# Reading a minibinder's interface with a bacterial nucleotidyl transferase domain

The surface this binder covers combines helices and loops rich in arginine and lysine with scattered acidic residues and nonpolar patches. It belongs to a bacterial polymerase nucleotidyl transferase domain-containing protein.

Target: MGAPDFFRNVTGLNQINYRVDPNTFTMGGLGYGSYNAPRGIPQGLTKSQFDEAGSLIRSKTGHLGDDIVVQGSRAGGTAKATSDIDIGVRVSPDEFDGLVKARFGTPNPGSAKERTMLHAIQTGKIQAGEAGLRGLRRELQGKLGMDVDLSVIRRGGPFDQPPTIPVP

Starting binder, 64 residues: MTYAERLRRDFEELQRERPGLSEEAVRRILRRALYDYVIEMPDEEYREFLRAARELFEAWRRRR

Here is the predicted structure of the unmutated complex.
């Protein structure tokens, strides 16, 4: 049994890994969903917060290029106060494959590392920890006061979905 | 130190920094921990790591 299967079977923890759904449940209706963030600012952030986050992200991700976006409910305006912020560094398919190889190498057959690698390839999403960006994710969480979902996304893949807001 | 020991330490620190986490958040955090360590964790530590994650979740759930 690989790591994703274990978490899925025991606690349902891997359900969050598969939440690529622009219709993530919100408190619906006009109260929460009618909040009008300034154009180009993710829901729940001030411009100052967004600018500071962008500066921090770009300081640590220059080796991955400059195509960085906020996705998910905070980009779409459907976030709840407790929603995380989804941040994706988008890269070409060739760059994505190169990063997978550089980070995972050739895992032992049947290992948790192999299953995790195959999951990243299937989804076109490399999580922050897998990409060596765990420290950046932690800093962002501290700076923004909210949970951060940080990942490297294969351009054109399943997780490269609108709506998006470019990180400054 | 083993990766299971790192997970226990990191989770205890997180609980001190952010008390009152929802069950959804705790599940997300513990699942994310695998992704945080999977590159470096030796294959033979995997079973103990998963056991630690399960125990931490159950202990947290009992105390909430």
């Amino acid at each position: 049994m690989g790591a994703p299967d274990f978490f899925r079977n025991v606690t349902g923890l891997n359900q969050i890994n598969y939440r690529v759904d622009p219709n993530t449940f919100t408190m619906g209706g006009l109260g929460y969903g009618s909040y009008n963030a300034p154009r180009g600012i993710p829901q729940g952030l001030t411009k100052s917060q967004f600018d500071e986050a962008g500066s921090l992200i770009r300081s640590k991700t220059g080796h991955l290029g400059d195509d960085i976006v906020v996705q998910g409910s905070r980009a779409g305006g459907t976030a709840k106060a407790t929603s995380d912020i989804d941040i994706g560094v988008r890269v070409s398919p060739d760059e994505f494959d190169g990063l997978v190889k550089a980070r995972f190498g050739t895992p032992n057959p049947g290992s948790a590392k192999e299953r995790t690698m195959l999951h990243a390839i299937q989804t076109g999403k490399i999580q922050a920890g897998e990409a060596g960006l765990r420290g950046l994710r932690r800093e962002l969480q501290g700076k923004l006061g909210m949970d951060v979902d940080l990942s490297v996304i294969r351009r054109g893949g399943p997780f490269d979905q609108p709506p998006t807001i470019p990180v400054p | 130190m083993t990766y299971a020991e790192r997970l226990r330490r990191d989770f205890e620190e997180l609980q001190r920094e952010r008390p009152g986490l929802s069950e959804e958040a705790v599940r997300r955090i513990l699942r994310r921990a695998l992704y945080d360590y999977v590159i470096e964790m030796p294959d033979e530590e995997y079973r103990e790591f998963l056991r630690a994650a399960r125990e931490l979740f159950e202990a947290w759930r009992r105390r909430r």

All structures and binding changes here are computed, and none is confirmed by measurement. Each mutant is compared with the parent, the best design so far, and mutations always refer to the binder.

## 1. R31E and R32Q

Q: Would R31E with R32Q be expected to raise or lower binding?

A: Most likely neither. On binder helix 2, position 31 leaves target Ile16, while Gln32 keeps its hydrogen bond to target Val148's backbone. Removing Arg32 ends both a like-charge encounter with target Arg137 and a salt bridge to target Asp147. Binder Arg18 picks up Asp147 as the pose shifts, perhaps compensating.

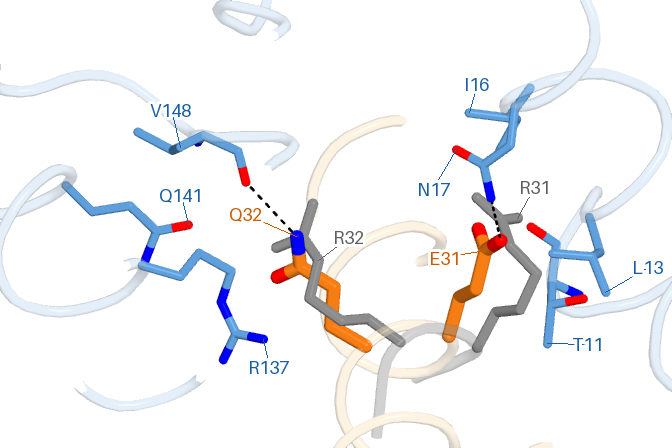
R31E and R32Q near target Ile16, Arg137 and Val148, with old side chains gray, new ones orange and target residues blue. Dashes in these pictures mark polar contacts in a single prediction; the discussion ignores those that don't recur across predictions.

## 2. Y35I and I39F

Q: What is the expected outcome of Y35I with I39F?

A: Predicted binding is much impaired, and no reliable complex emerges. In the parent's helix 2, Tyr35 rests on target Thr116, Gln127 and Glu130, and Ile39 on Arg103, Phe104 and Glu130. Either mutation could disrupt this fit.

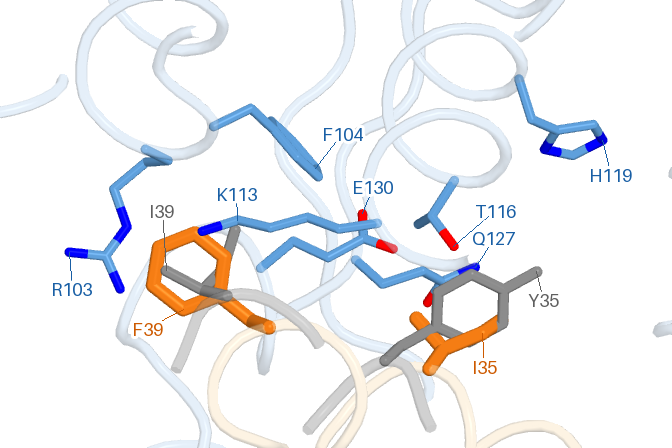
Y35I and I39F with target Phe104, Gln127 and Glu130.

## 3. L50V and A53L

Q: How would predicted binding shift with L50V and A53L?

A: Probably very little. On helix 3, the shorter Val50 loses target Phe7, but Leu53 reaches it in a shifted pose. One nonpolar contact appears to replace another.

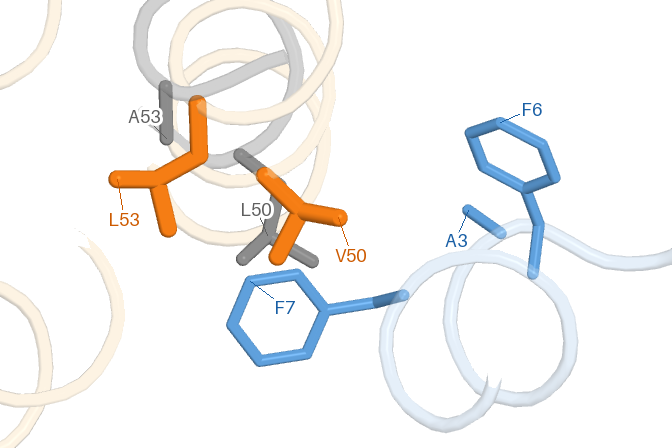
L50V and A53L beside target Phe6 and Phe7.

## 4. L34M and Y35N

Q: Are L34M and Y35N predicted to strengthen binding?

A: No, predicted binding stays about level. The pose shifts, and position 34 grazes target Val10 instead of Ala3. Asn35 loses target Thr116 but keeps Gln127 and hydrogen-bonds to Glu130, while binder Glu40 pairs with target Arg134. An aromatic ring at 35 seems dispensable in this combination.

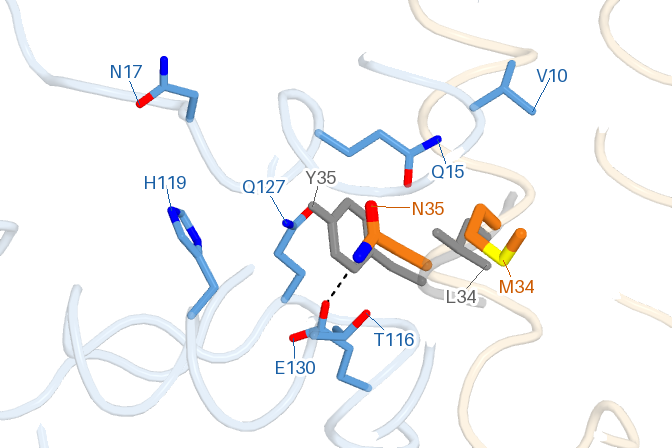
L34M and Y35N with target Val10, Gln127 and Glu130.

## 5. R18M

Q: Would you expect R18M to loosen the binder's hold?

A: No, the modelled hold is similar. Although the pose moves, neither side chain at this loop position makes a lasting target contact.

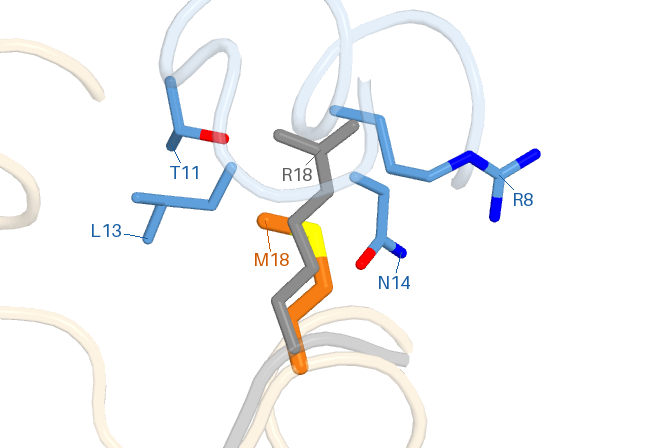
R18M near target Thr11 and Leu13, with the old binder laid onto the new pose.

## 6. I39F and L50Y

Q: Does the I39F and L50Y mutant match, exceed or fall short of the parent?

A: It is predicted to fall far short, with no dependable pose. Aromatic rings replace aliphatic side chains that lay against target Phe104 and Phe7, respectively. I39F also appears in mutant 2, suggesting crowding at 39, though it is never tested alone.

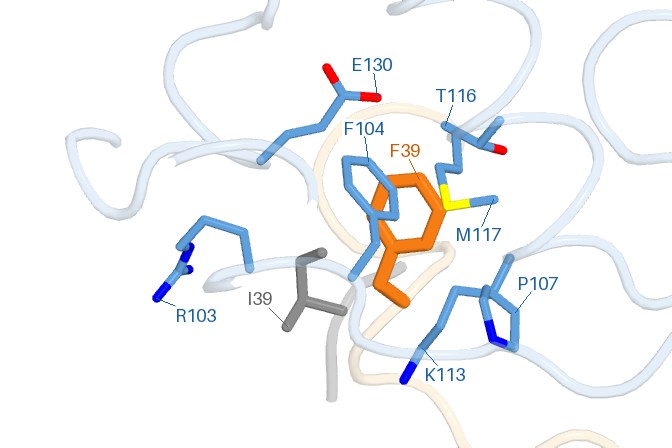
I39F overlaid on the parent's pose, near target Arg103 and Phe104.

## 7. R32V and D36N

Q: Would R32V with D36N be expected to raise or lower binding?

A: The prediction is a sharp drop, and the binder cannot be placed with confidence. The mutations remove the charges that paired Arg32 with target Asp147 and Asp36 with target Arg137. Mutant 1 tolerates losing Arg32, so suspicion falls on D36N, although valine may also be a poor substitute.

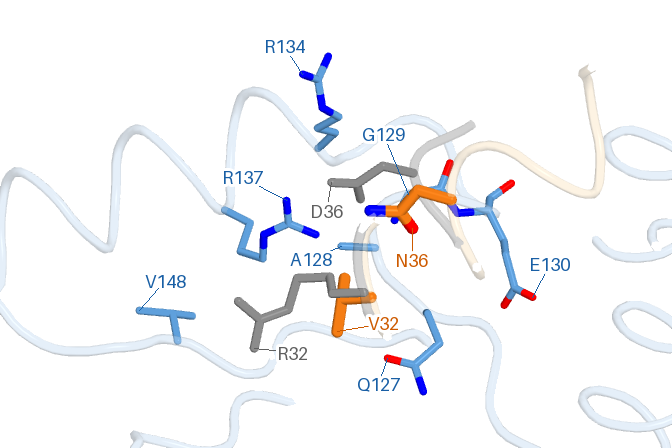
R32V and D36N overlaid on the parent's pose, near target Arg134 and Arg137.

## 8. R54M

Q: What outcome is expected for R54M?

A: Predicted binding is comparable to the parent's. On helix 3, Arg54 only brushes target Val10, whereas Met54 settles against Ala3 and Phe6 in a shifted pose. The nonpolar match brings no evident gain.

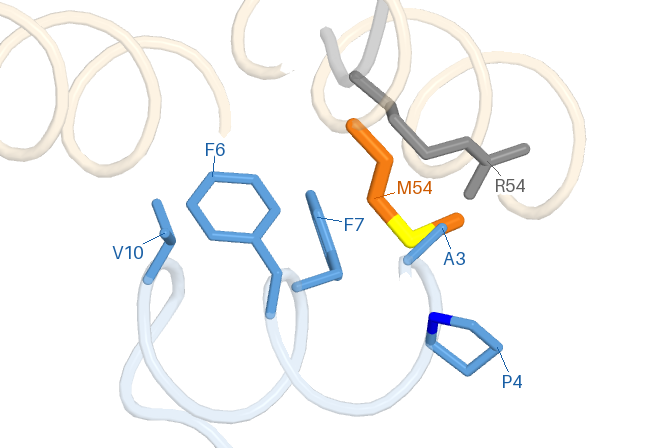
R54M with target Ala3, Phe6 and Val10.

## 9. D36M and Y46D

Q: How would predicted binding shift with D36M and Y46D?

A: It would likely weaken greatly, with no trustworthy pose. Methionine cannot reproduce Asp36's salt bridge to target Arg137, and aspartate lacks the ring that helix 3's Tyr46 laid on target Ala112. Either loss could matter.

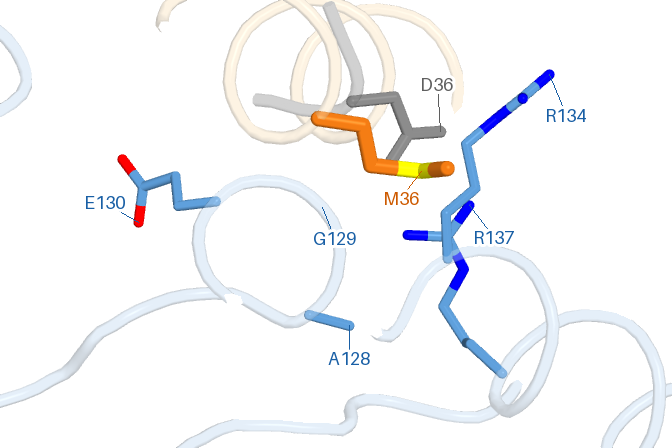
D36M overlaid on the parent's pose, near target Arg134 and Arg137.

## 10. R31D

Q: Is R31D expected to strengthen binding?

A: No, it is predicted to stay about the same. The pose shifts, trading packing on target Ile16 for glancing contact with Thr11 and Leu13. As in mutant 1, position 31 accepts a charge reversal.

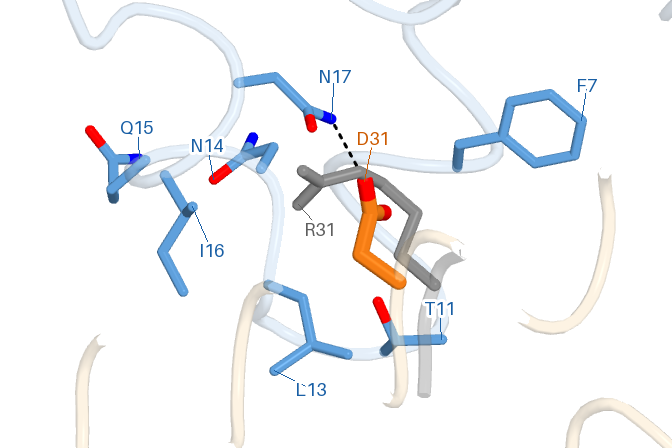
R31D among target Thr11, Leu13 and Ile16.

## 11. L14E and R27K

Q: Would you expect L14E with R27K to loosen the hold?

A: No, the predicted hold tightens, and this mutant becomes the parent. Position 14, on helix 1, has no steady target contact before or after. Position 27, on helix 2, grazes target Thr11 and Asn14 instead of Thr11 and Ile16. The pose shifts and binder Arg18 pairs with target Asp147, but mutant 1 forms that bridge without improving. The contacts leave the gain unexplained, and neither mutation can be credited alone.

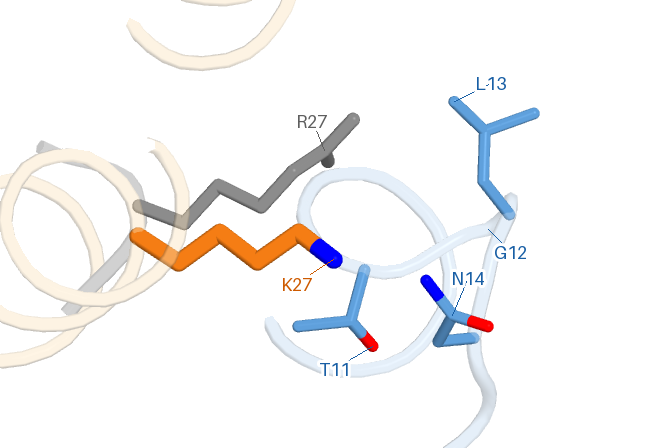
R27K beside target Thr11 and Asn14.

## 12. L30A

Q: Does L30A match, exceed or fall short of the new parent?

A: It falls short in the prediction. Leu30, on helix 2, has no steady target contact, while Ala30 brushes target Val10 and binder Arg31 gains Thr11. These contacts do not explain the decline; leucine may support the binder's own fold.

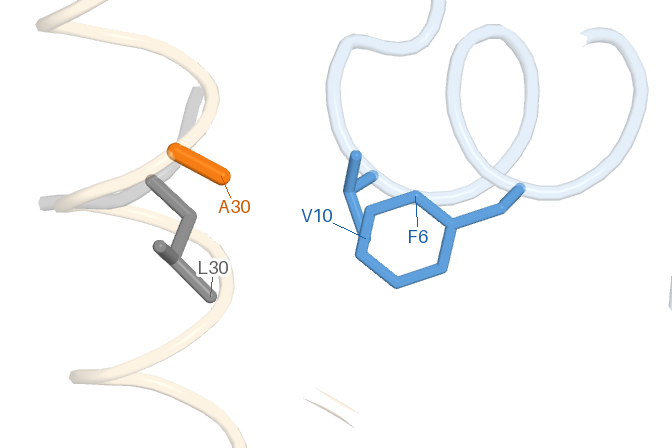
L30A near target Phe6 and Val10.

## 13. A25M

Q: Would A25M be expected to raise or lower binding?

A: Most likely neither. Ala25, early in helix 2, skims target Asp147, and the longer methionine reaches Thr82. Packing against this polar loop residue apparently adds little.

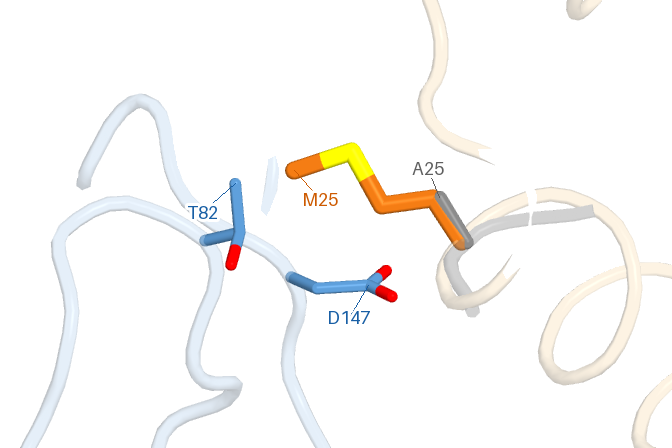
A25M with target Thr82 and Asp147.

## 14. D10E

Q: What is the expected outcome of D10E?

A: Computed binding is comparable. Glutamate's extra length lets this previously unengaged helix 1 position form a salt bridge with target Arg134, as binder Asp36 now does too. Exposed ion pairs may barely repay the cost of shedding water.

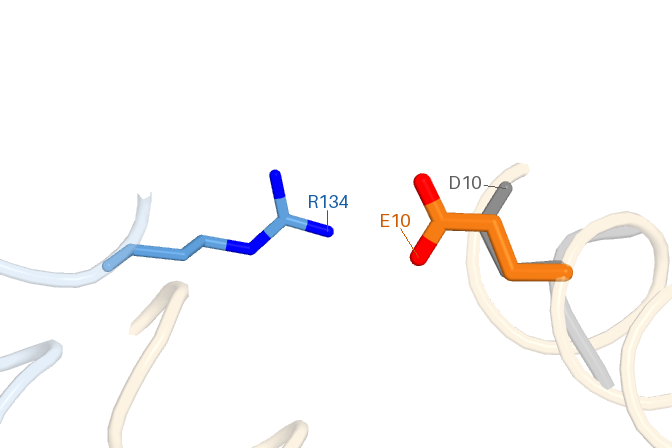
D10E and target Arg134.

## 15. D43G

Q: How would predicted binding shift with D43G?

A: It would likely weaken. Glycine loses Asp43's hydrogen bond to target Asn108 and may also destabilize helix 3. A new bridge from binder Asp36 to target Arg134 does not appear to compensate.

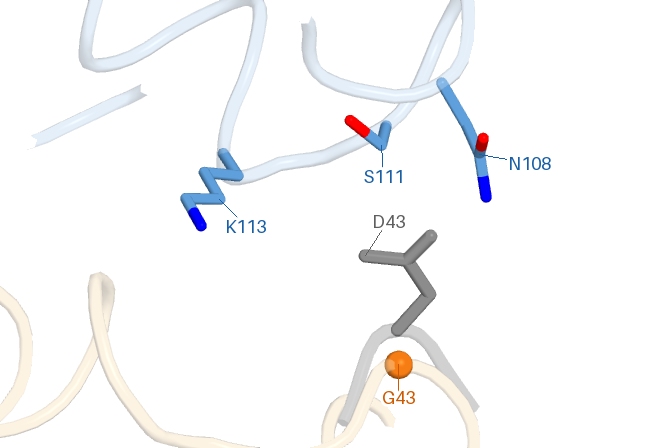
D43G near target Asn108, Ser111 and Lys113.

## 16. V38I

Q: Is V38I expected to strengthen binding?

A: Yes, predicted binding strengthens, and the mutation is carried forward. On helix 2, isoleucine keeps valine's packing against target Lys113 and Thr116 and also reaches Ala112. Binder Asp36 gains its bridge to target Arg134, but mutants 14 and 15 have that without benefit, so fuller nonpolar packing is the likelier cause.

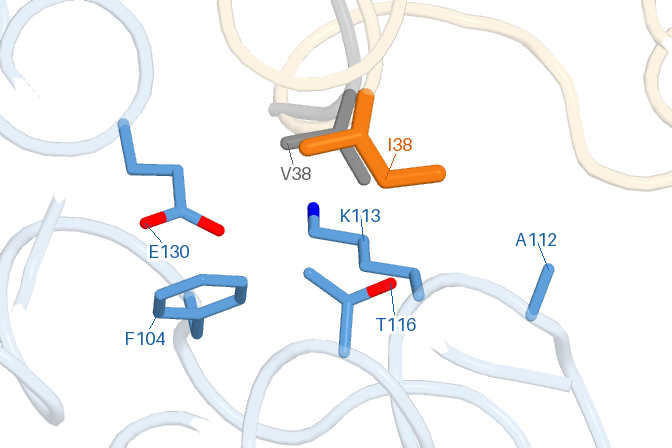
V38I against target Ala112, Lys113 and Thr116.

## 17. D36H and D43I

Q: Would you expect D36H with D43I to loosen the hold?

A: Yes, the predicted hold loosens drastically, and no credible pose remains. Histidine lacks the negative charge that paired with target Arg134 and Arg137, and isoleucine's side chain cannot hydrogen-bond to target Asn108. Both losses may contribute.

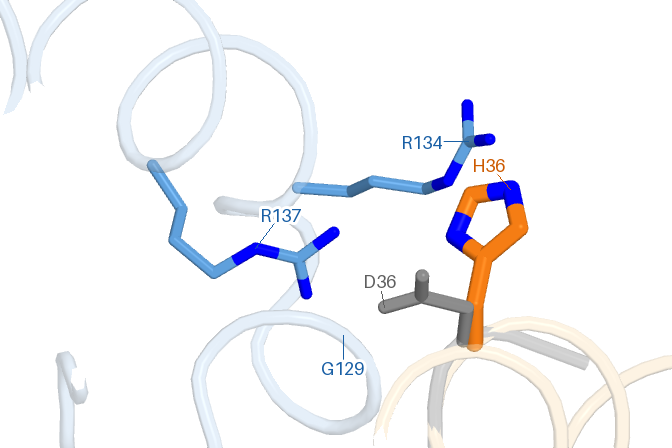
D36H overlaid on the parent's pose, near target Arg134 and Arg137.

## 18. I39T

Q: Does I39T match, exceed or fall short of the parent?

A: It is predicted to roughly match it. Threonine, branched like isoleucine, preserves packing on target Arg103, Phe104 and Glu130 and the backbone hydrogen bond to Lys113. It adds a hydrogen bond to Arg103, perhaps offsetting its smaller nonpolar surface, while binder Leu30 meets target Val10.

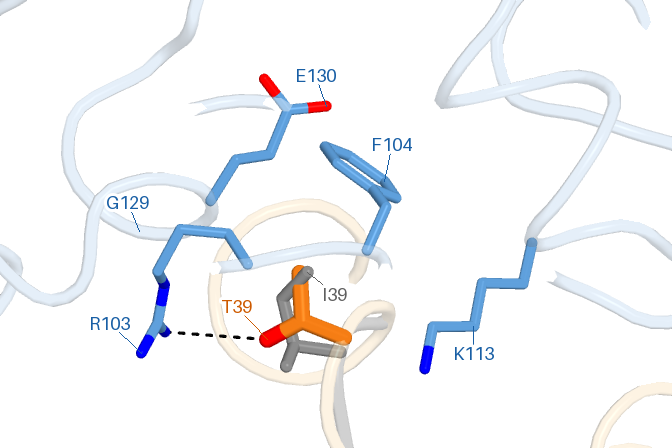
I39T with target Arg103, Phe104 and Lys113.

## 19. I39M

Q: Would I39M be expected to raise or lower binding?

A: Lower it, the prediction suggests. Methionine keeps the same packing partners but now packs on target Lys113 without the backbone hydrogen bond. Binder Tyr35 loses its backbone bond to target Glu130, and Asp36 trades its Arg134 salt bridge for a backbone bond. Despite new contacts from binder Arg28 to target Thr82 and Asp84, the longer side chain seems to unsettle helix 2.

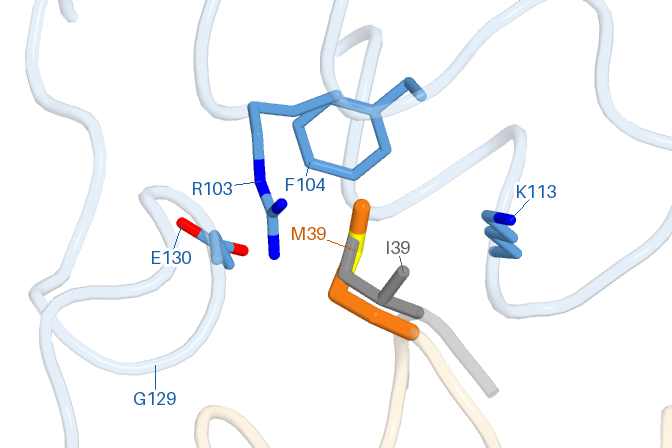
I39M with target Phe104, Lys113 and Glu130.

## What this target wants from a binder

The best design is mutant 16, which carries L14E, R27K and V38I. Its interface is modelled with confidence, and it is predicted to bind better than the start.

Final binder: MTYAERLRRDFEEEQRERPGLSEEAVKRILRRALYDYIIEMPDEEYREFLRAARELFEAWRRRR

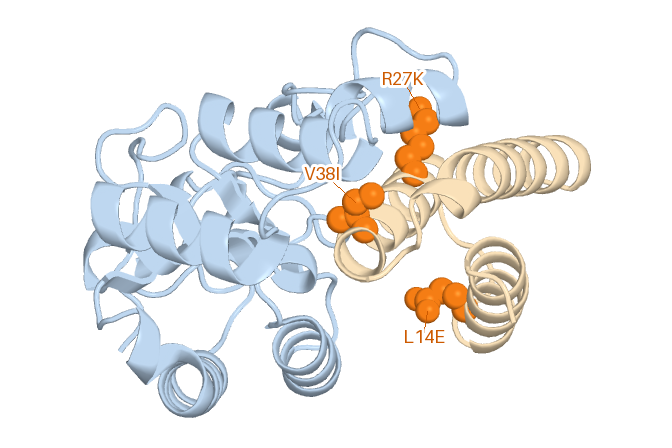
The final complex, with the target pale blue, the binder pale orange and side chains that differ from the start as orange spheres.

The predictions favor an interface centered on binder helix 2. At 38, isoleucine outdoes valine against target Ala112, Lys113 and Thr116. At 39, a compact branched residue, isoleucine or threonine, suits target Arg103 and Phe104. Position 36 appears to want aspartate facing target Arg134 and Arg137: every replacement fares far worse, although each comes with a second mutation.

Around this center, the predictions favor keeping Asp43 for target Asn108 and Leu30, possibly for the fold. Binder Tyr35 and Tyr46 supply packing, and Arg18 and Arg28 pair with target Asp147, though their individual importance is less clear. Position 31 tolerates acidic side chains, while added contacts at 10, 25 and 54 bring no evident benefit.

The changes to avoid, on these predictions, are methionine and probably phenylalanine at 39, loss of the negative charge at 36, and trimming Leu30 or Asp43 to a minimal side chain.